Side-chain substitutions in a minibinder against a MobA/MobL family protein

The target is a bacterial MobA/MobL family protein, or possibly one domain of it. Its site offers beta strands for backbone pairing, hydrophobic patches among the neighbouring helices and loops, and scattered charges.

Target sequence: RKNSQLAREVELAIPRELAQDAARETVLNFVRENFVSRGMIADVAFHNLGGSNPHAHIMLSMRAITPDGFGEKVREWNDWTHAETWRGSWADHANRALA

Starting 78-residue binder: QPWRIRDHARPDAEPDDPDDPPATQRRKAVRYLRNLFLAAYRSNGGRLPEREELLPGPVRDFVEAALEAAEAEIRAAQ

This is the structural model for those sequences.
């Protein structure tokens, strides 16, 4: 049953005050720290950088992938309580970039 | 402006089997990644926006195979 999940998508708003390069780096650093460092594959799409309502869509694997196939399951990835941790980390990244 | 999290279900679940031959395990992993990239494509309004793929460790060839498969499926559906 747990193997029926494909991906978890995170959609986040980017502060308009960040220049386009800073916005990109801030999102990518957040994604690396919280997801890729844990073995997730992330597909990040940016929308409206430099415009109104800039935001990002982050599609995350629910399985570790290795050259030999699927890796170990990471049970923390199925837990919705991670949402608040990720929101806090994003706020920290964004605040540091605006400083 | 919302912070949102959404889960995506696998469209055609293929059970994991640790007894599968290595080539089968690799093929299942590539199919998984293809489906992930298709989900991202659909979630972005059926367009390929400005994007970055972030990869852990040495899995680039898996990702490239999966991207090629996803792009082929997109072209075939158009």
């Amino acid at each position: 049953r747990k193997n029926s999940q494909l991906a978890r998508e995170v959609e986040l708003a980017i502060p308009r005050e960040l220049a386009q390069d800073a916005a990109r780096e801030t999102v990518l650093n957040f994604v690396r720290e919280n997801f890729v460092s844990r073995g997730m594959i992330a597909d990040v799409a940016f929308h409206n950088l430099g415009g109104s309502n800039p935001h990002a869509h982050i599609m995350l694997s629910m399985r570790a992938i290795t050259p030999d196939g699927f890796g170990e399951k990471v049970r923390e990835w199925n837990d919705w309580t991670h949402a608040e941790t990720w929101r806090g980390s994003w706020a920290d990244h964004a605040n540091r970039a605006l400083a | 402006q919302p912070w949102r999290i959404r889960d995506h279900a696998r469209p055609d679940a293929e059970p994991d089997d640790p007894d599968d031959p290595p080539a089968t395990q690799r093929r299942k992993a590539v199919r998984y990644l293809r489906n992930l990239f298709l989900a991202a494509y659909r979630s972005n309004g059926g367009r390929l926006p400005e994007r970055e793929e972030l990869l852990p460790g040495p899995v680039r060839d898996f990702v490239e195979a999966a991207l090629e498969a996803a792009e082929a499926e997109i072209r075939a559906a158009q």

The binder's first strand pairs with the target around target Glu9, and its second around target Val44. Its first helix covers target Leu6 and Met59, while its second helix reaches target Pro67. All structures and binding changes here are computed, not measured. Each trial is compared with the reference, the best design so far, and residues belong to the binder unless marked as the target's.

Trial 1 changes Gln1 to Tyr and Ala40 to Leu. Terminal Gln1 has no steady partner, and Ala40, in the first helix, touches target Met59. The predicted binding call is a loss. Tyr1 reaches target Pro15, Trp90 and Asn95, and Leu40 spreads onto target Asp43, Ala45 and His57. These added contacts do not explain the loss.

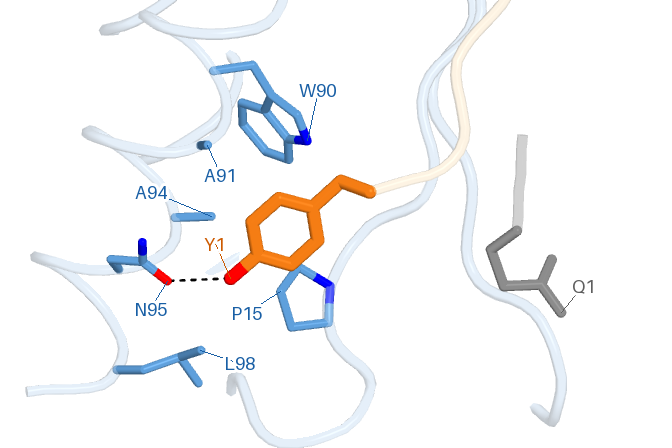
Gln1 to Tyr near target Pro15, Trp90 and Asn95, with the old binder laid onto the new pose, the old side chain gray, the new orange and target residues blue. Throughout, dashed lines are the polar contacts of just the one model drawn; the text goes by what most predictions agree on, which may be fewer bonds.

Trial 2 changes Tyr32 to Lys, Ala40 to Ser and Arg51 to Tyr. Tyr32, in the first helix, hydrogen-bonds to the target backbone at Leu6, Met62 and Arg63 and lies against target Ile65 and Phe70. Ala40 touches target Met59, and second-strand Arg51 salt-bridges target Asp43. Evaluated computationally, the set hurts binding badly. The variant cannot be placed reliably. Losing the well-embedded tyrosine is a plausible cause, though it is not isolated.

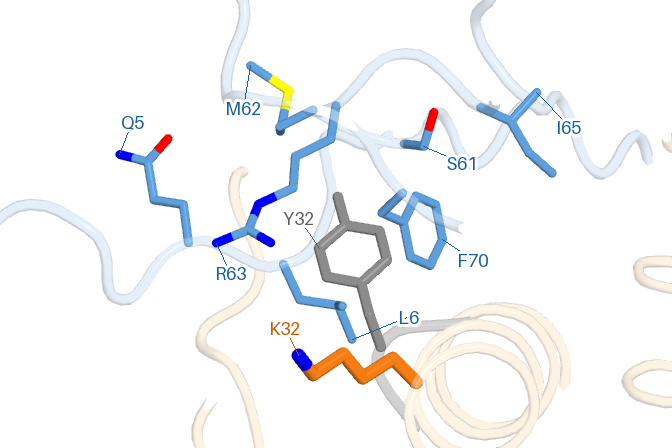
Tyr32 to Lys among target Leu6, Met62, Arg63, Ile65 and Phe70.

Trial 3 changes Trp3 to Arg, Ala29 to Trp and Tyr32 to Met. First-strand Trp3 sits in a pocket lined by target Val10, Leu12, Phe30, Trp86 and Trp90, while Ala29 meets target Gly69, near Tyr32's site. According to the structural model, binding decreases greatly. No dependable arrangement emerges. Charge in a greasy pocket, crowding at position 29 and lost tyrosine hydrogen bonds could each contribute.

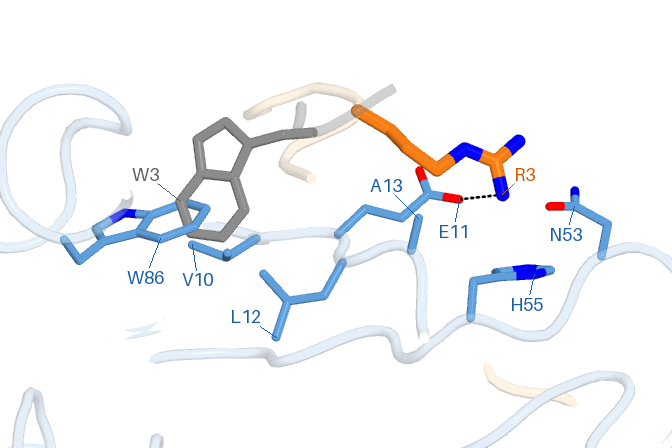
Trp3 to Arg near target Val10, Leu12 and Trp86.

Trial 4 changes Glu53 to Arg and Pro56 to Phe. Second-strand Glu53 grazes target Ala42 and Asp43, and loop residue Pro56 rests on target Val36, Gly39, Met40 and Ile41. Here's the deal: predicted binding is about the same, so the reference stays. Arg53 remains peripheral and Phe56 keeps target Val36 and Gly39, suggesting tolerant positions.

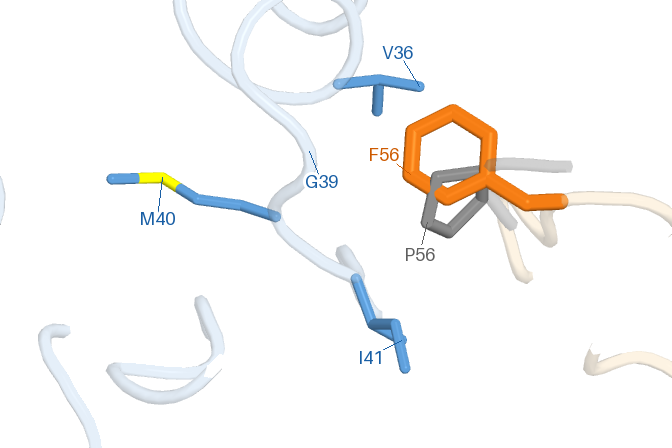
Pro56 to Phe beside target Val36, Gly39, Met40 and Ile41.

Trial 5 changes Trp3 to Phe and Leu54 to Glu. Trp3 fills the aromatic pocket, and second-strand Leu54 nestles against target Leu28, Val31 and Val36. The variant's modelled binding falls far short of the reference. Its contacts cannot be read with confidence. Phe preserves aromatic character whereas Glu brings charge to a hydrophobic patch, making position 54 the likelier culprit.

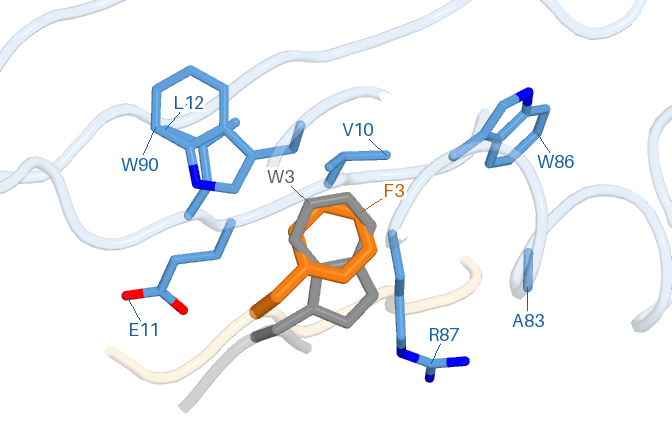
Trp3 to Phe among target Val10, Leu12, Trp86 and Trp90.

Trial 6 changes His8 to Ile and Arg51 to Tyr. First-strand His8 touches target Ala7 and Met59 and hydrogen-bonds to target Glu9, and Arg51 pairs with target Asp43. The variant is predicted to be a worse binder than the reference. Ile8 keeps the packing without that hydrogen bond. Tyr51 finds no steady partner, and Glu52 loses its backbone bond to target Val44, so a loosened second strand may be responsible.

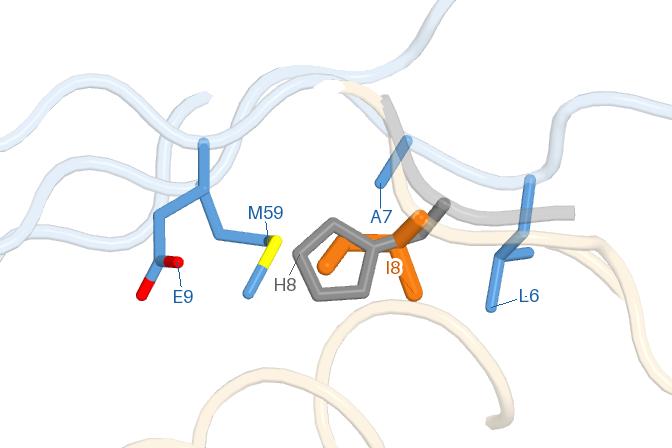
His8 to Ile near target Leu6, Ala7, Glu9 and Met59.

Trial 7 changes Ile5 to Val, Arg10 to Asp and Phe62 to Ile. First-strand Ile5 touches target Arg8, Ala83 and Trp86, loop residue Arg10 runs along target Asn3 to Leu6, and second-helix Phe62 meets target Pro67. The computed binding call is a gain, and this becomes the reference. Val5 touches target Arg8 and Trp80, Asp10 keeps the backbone bond to target Ser4, and Ile62 moves onto target Ile65. Smaller side chains may fit better, or Asp may suit the target's basic N-terminal region, but the credit cannot be divided.

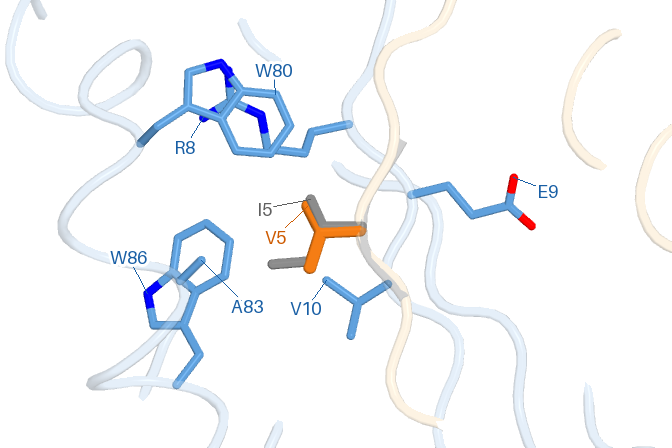
Ile5 to Val near target Arg8, Trp80, Ala83 and Trp86.

Trial 8 changes Asp7 to Tyr and Pro56 to Thr. First-strand Asp7 salt-bridges target Arg8 and hydrogen-bonds to target Gln5, while Pro56 now touches only target Gly39. On evaluation, the pair neither helps nor hurts predicted binding and is not kept. Tyr7 lies against target Arg8 and Trp80, perhaps trading polar bonds for packing, and Thr56 makes no lasting contact.

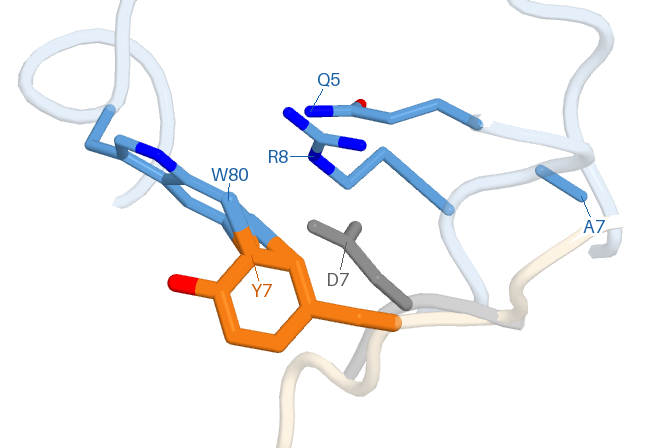
Asp7 to Tyr near target Gln5, Arg8 and Trp80.

Trial 9 changes Arg4 to Pro and His8 to Glu. Arg4 holds target Glu11 by a backbone bond and a salt bridge, and His8 bonds to target Glu9. In the structural model, binding decreases. Pro4 loses target Glu11, and Glu8 retains only a backbone bond to target Leu6. Either could matter, since proline lacks the amide hydrogen used in strand pairing and glutamate brings like charge near target Glu9.

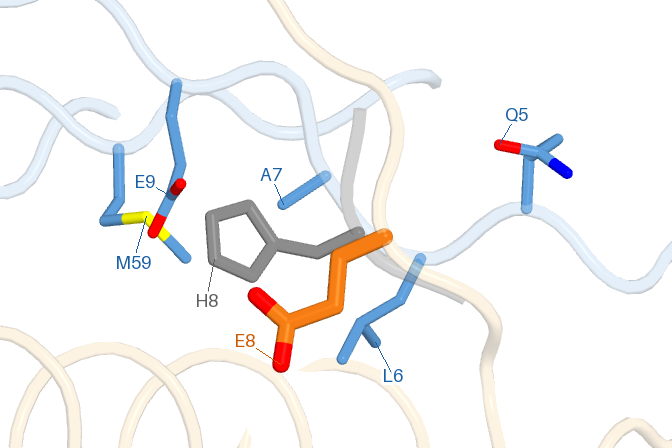
His8 to Glu near target Leu6, Ala7, Glu9 and Met59.

Trial 10 changes Asp10 to Ser, Leu33 to Lys and Leu36 to His. Asp10 contacts target Ser4 and Leu6. In the first helix, Leu33 covers target Ile41 and Ile65, and Leu36 covers target Leu6, Ala7, Met59 and Ser61. The upshot is that the variant is expected to bind worse. Ser10 shifts to target Gln5, Lys33 gains a salt bridge to target Asp43 but leaves target Ile65, and His36 keeps only target Ala7. The new charge pair probably cannot repay the lost packing.

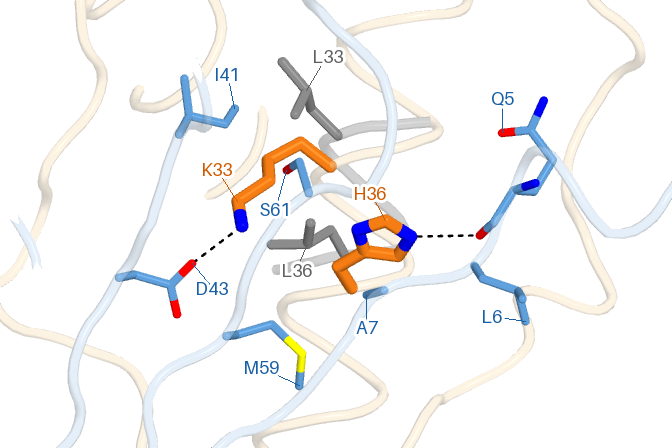
Leu36 to His and Leu33 to Lys near target Ala7, Ile41, Asp43 and Met59.

Trial 11 changes His8 to Ile, Leu36 to Val and Pro56 to Thr. His8 and Leu36 share target Ala7 and Met59, and Pro56 touches target Gly39. Modelled binding parallels the reference, which stays. Ile8 preserves backbone pairing and packing, Val36 still reaches target Leu6 and Ala7, and Thr56 sits free. Hydrophobic replacements seem acceptable at 8 and 36, which points toward Tyr51 as the trouble in trial 6.

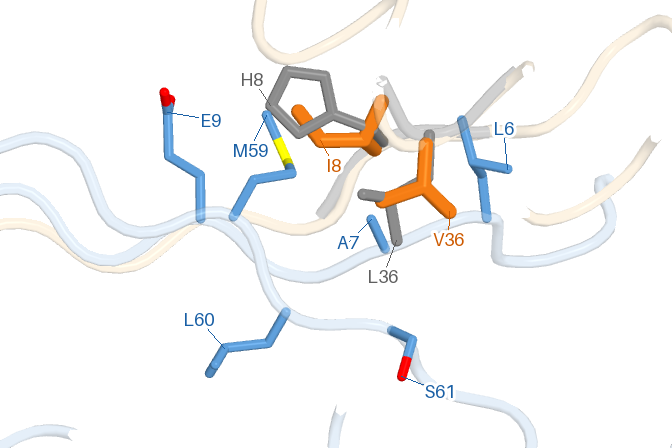
His8 to Ile and Leu36 to Val near target Leu6, Ala7 and Met59.

Trial 12 changes Arg4 to Glu and Val5 to Ile. Arg4 pairs with target Glu11, and Val5 touches target Arg8 and Trp80. The variant is predicted to be about as good a binder as the reference and is not kept. Glu4 holds the backbone bond despite facing a like charge, Arg6 takes over the salt bridge, and Ile5 adds target Ala83. At position 4, backbone pairing appears to matter more than charge.

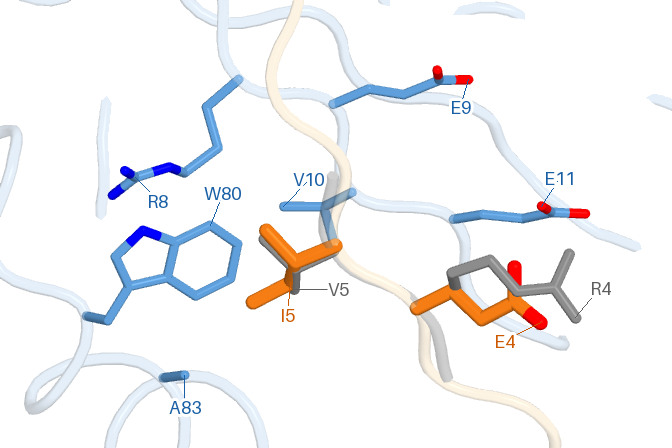
Val5 to Ile and Arg4 to Glu near target Arg8, Glu11, Trp80 and Ala83.

Trial 13 changes Val5 to Arg and Pro49 to Asn. Val5 lies against target Arg8 and Trp80, and Pro49, in the loop before the second strand, touches target Asp43. The predicted binding call is a large loss. With no trustworthy placement to inspect, repulsion from target Arg8 and a floppier loop remain guesses.

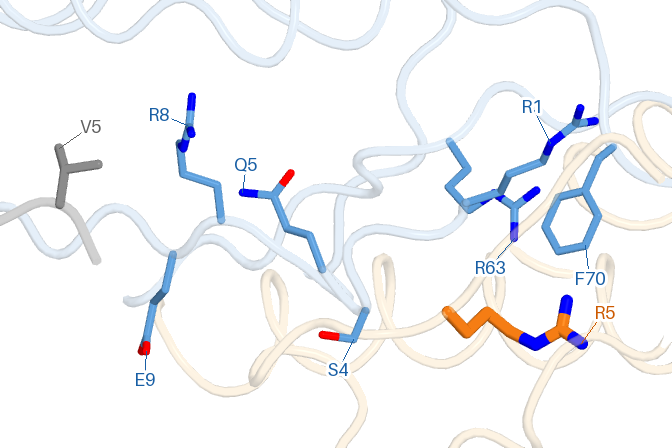
Val5 to Arg, with the variant laid onto the earlier design's pose, near target Arg1, Arg8 and Arg63.

Trial 14 changes Asn44 to Tyr and Glu50 to Asp. First-helix Asn44 touches target Ala45 and His57 and hydrogen-bonds to target His47, while loop residue Glu50 has no steady partner in this reference. Evaluated computationally, the pair helps binding, and both are carried forward. Tyr44 hydrogen-bonds to target Asp43 while covering target Ala45 and His57. Asp50 salt-bridges target Arg24 and pairs with the backbone of target Phe46. Either substitution could be seating this region better.

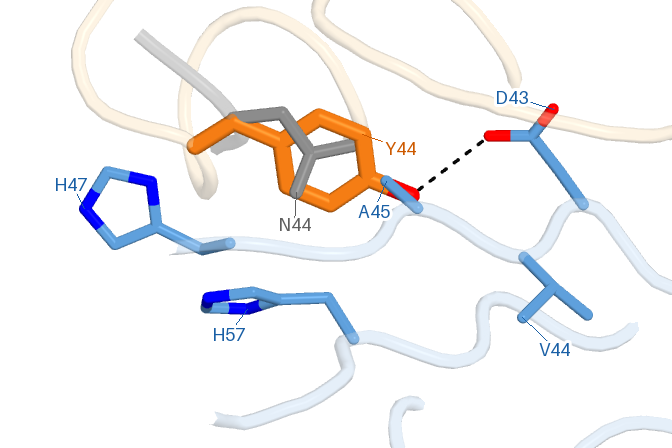
Asn44 to Tyr near target Asp43, Ala45, His47 and His57.

Trial 15 changes Trp3 to Phe and Glu53 to Val. Trp3 occupies the aromatic pocket, and Glu53 now lies close to target Asp43. According to the structural model, binding increases, giving a new reference. Phe3 keeps the pocket contacts and adds a backbone hydrogen bond to target Arg87, while Val53 only brushes the surface. Relief of charge repulsion may contribute. Since Phe3 is accommodated here, Glu54 looks more responsible for trial 5.

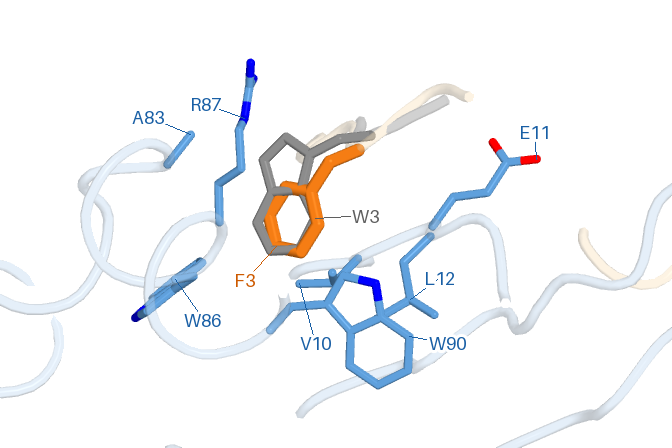
Trp3 to Phe among target Val10, Leu12, Trp86, Arg87 and Trp90.

Trial 16 changes Tyr44 to Phe and Asp50 to Tyr. Tyr44 bonds to the backbone of target Asp43, and Asp50 engages target Arg24 and Phe46. Here's how it comes out: predicted binding is about the same, and the reference stays. Phe44 loses the hydrogen bond but adds target Met59, and Tyr50 has no stable contact. Either those polar bonds are dispensable or the extra packing offsets them.

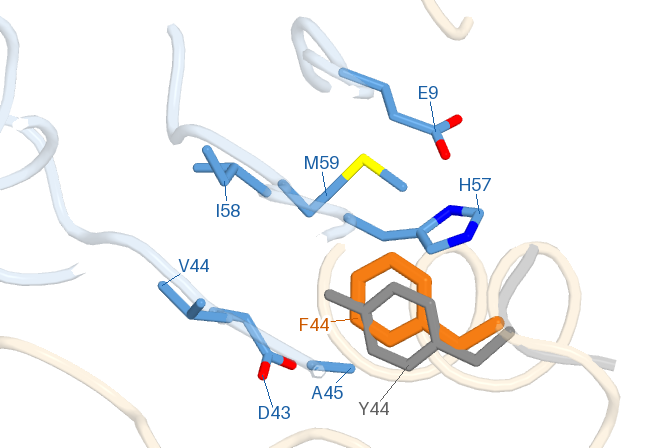
Tyr44 to Phe near target Asp43, Ala45, His57 and Met59.

Trial 17 changes Pro58 to Val and Ile62 to Leu. Loop residue Pro58 skims target Pro67, and Ile62 touches target Ile65 and Pro67. The variant's computed binding underperforms the reference. Val58 meets target Pro67, Leu62 keeps only target Ile65, and Pro56 slips off target Met40 and Ile41. Proline may have been shaping this loop, though the effect of Leu62 is not separated.

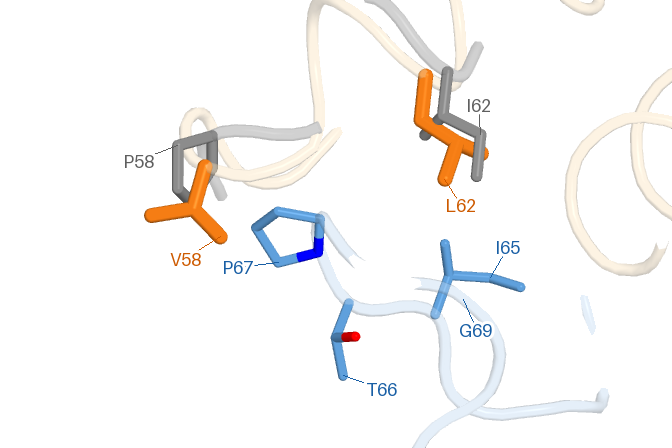
Ile62 to Leu and Pro58 to Val near target Ile65, Thr66 and Pro67.

The best design overall is the trial 15 variant, predicted to bind far better than the start. It carries Phe3, Val5, Asp10, Tyr44, Asp50, Val53 and Ile62.

Final sequence: QPFRVRDHADPDAEPDDPDDPPATQRRKAVRYLRNLFLAAYRSYGGRLPDREVLLPGPVRDIVEAALEAAEAEIRAAQ

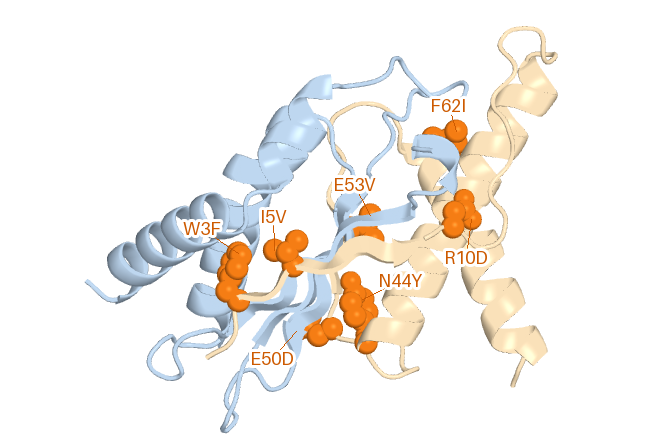
The whole final complex, with the target pale blue, the binder pale orange and side chains that differ from the start as orange spheres.

The predictions favor a binder that pairs both strands with the target backbone and anchors them with hydrophobic side chains: an aromatic at 3, Val or Ile at 5, and Leu at 54. On the first helix they favor keeping Tyr32, aliphatic residues at 33 and 36, probably a small residue at 40, and an aromatic at 44. They also favor retaining Arg51 opposite target Asp43, the prolines at 49 and 58, and Ile62 against target Ile65 and Pro67. Positions 7, 53 and 56 look more forgiving, although an acid at 53 may be unhelpful.

Because the substitutions came in groups, what to avoid is also an inference: charge at the hydrophobic anchors, polar replacements at 33 and 36, proline within the first strand, and an acid at 8 beside target Glu9.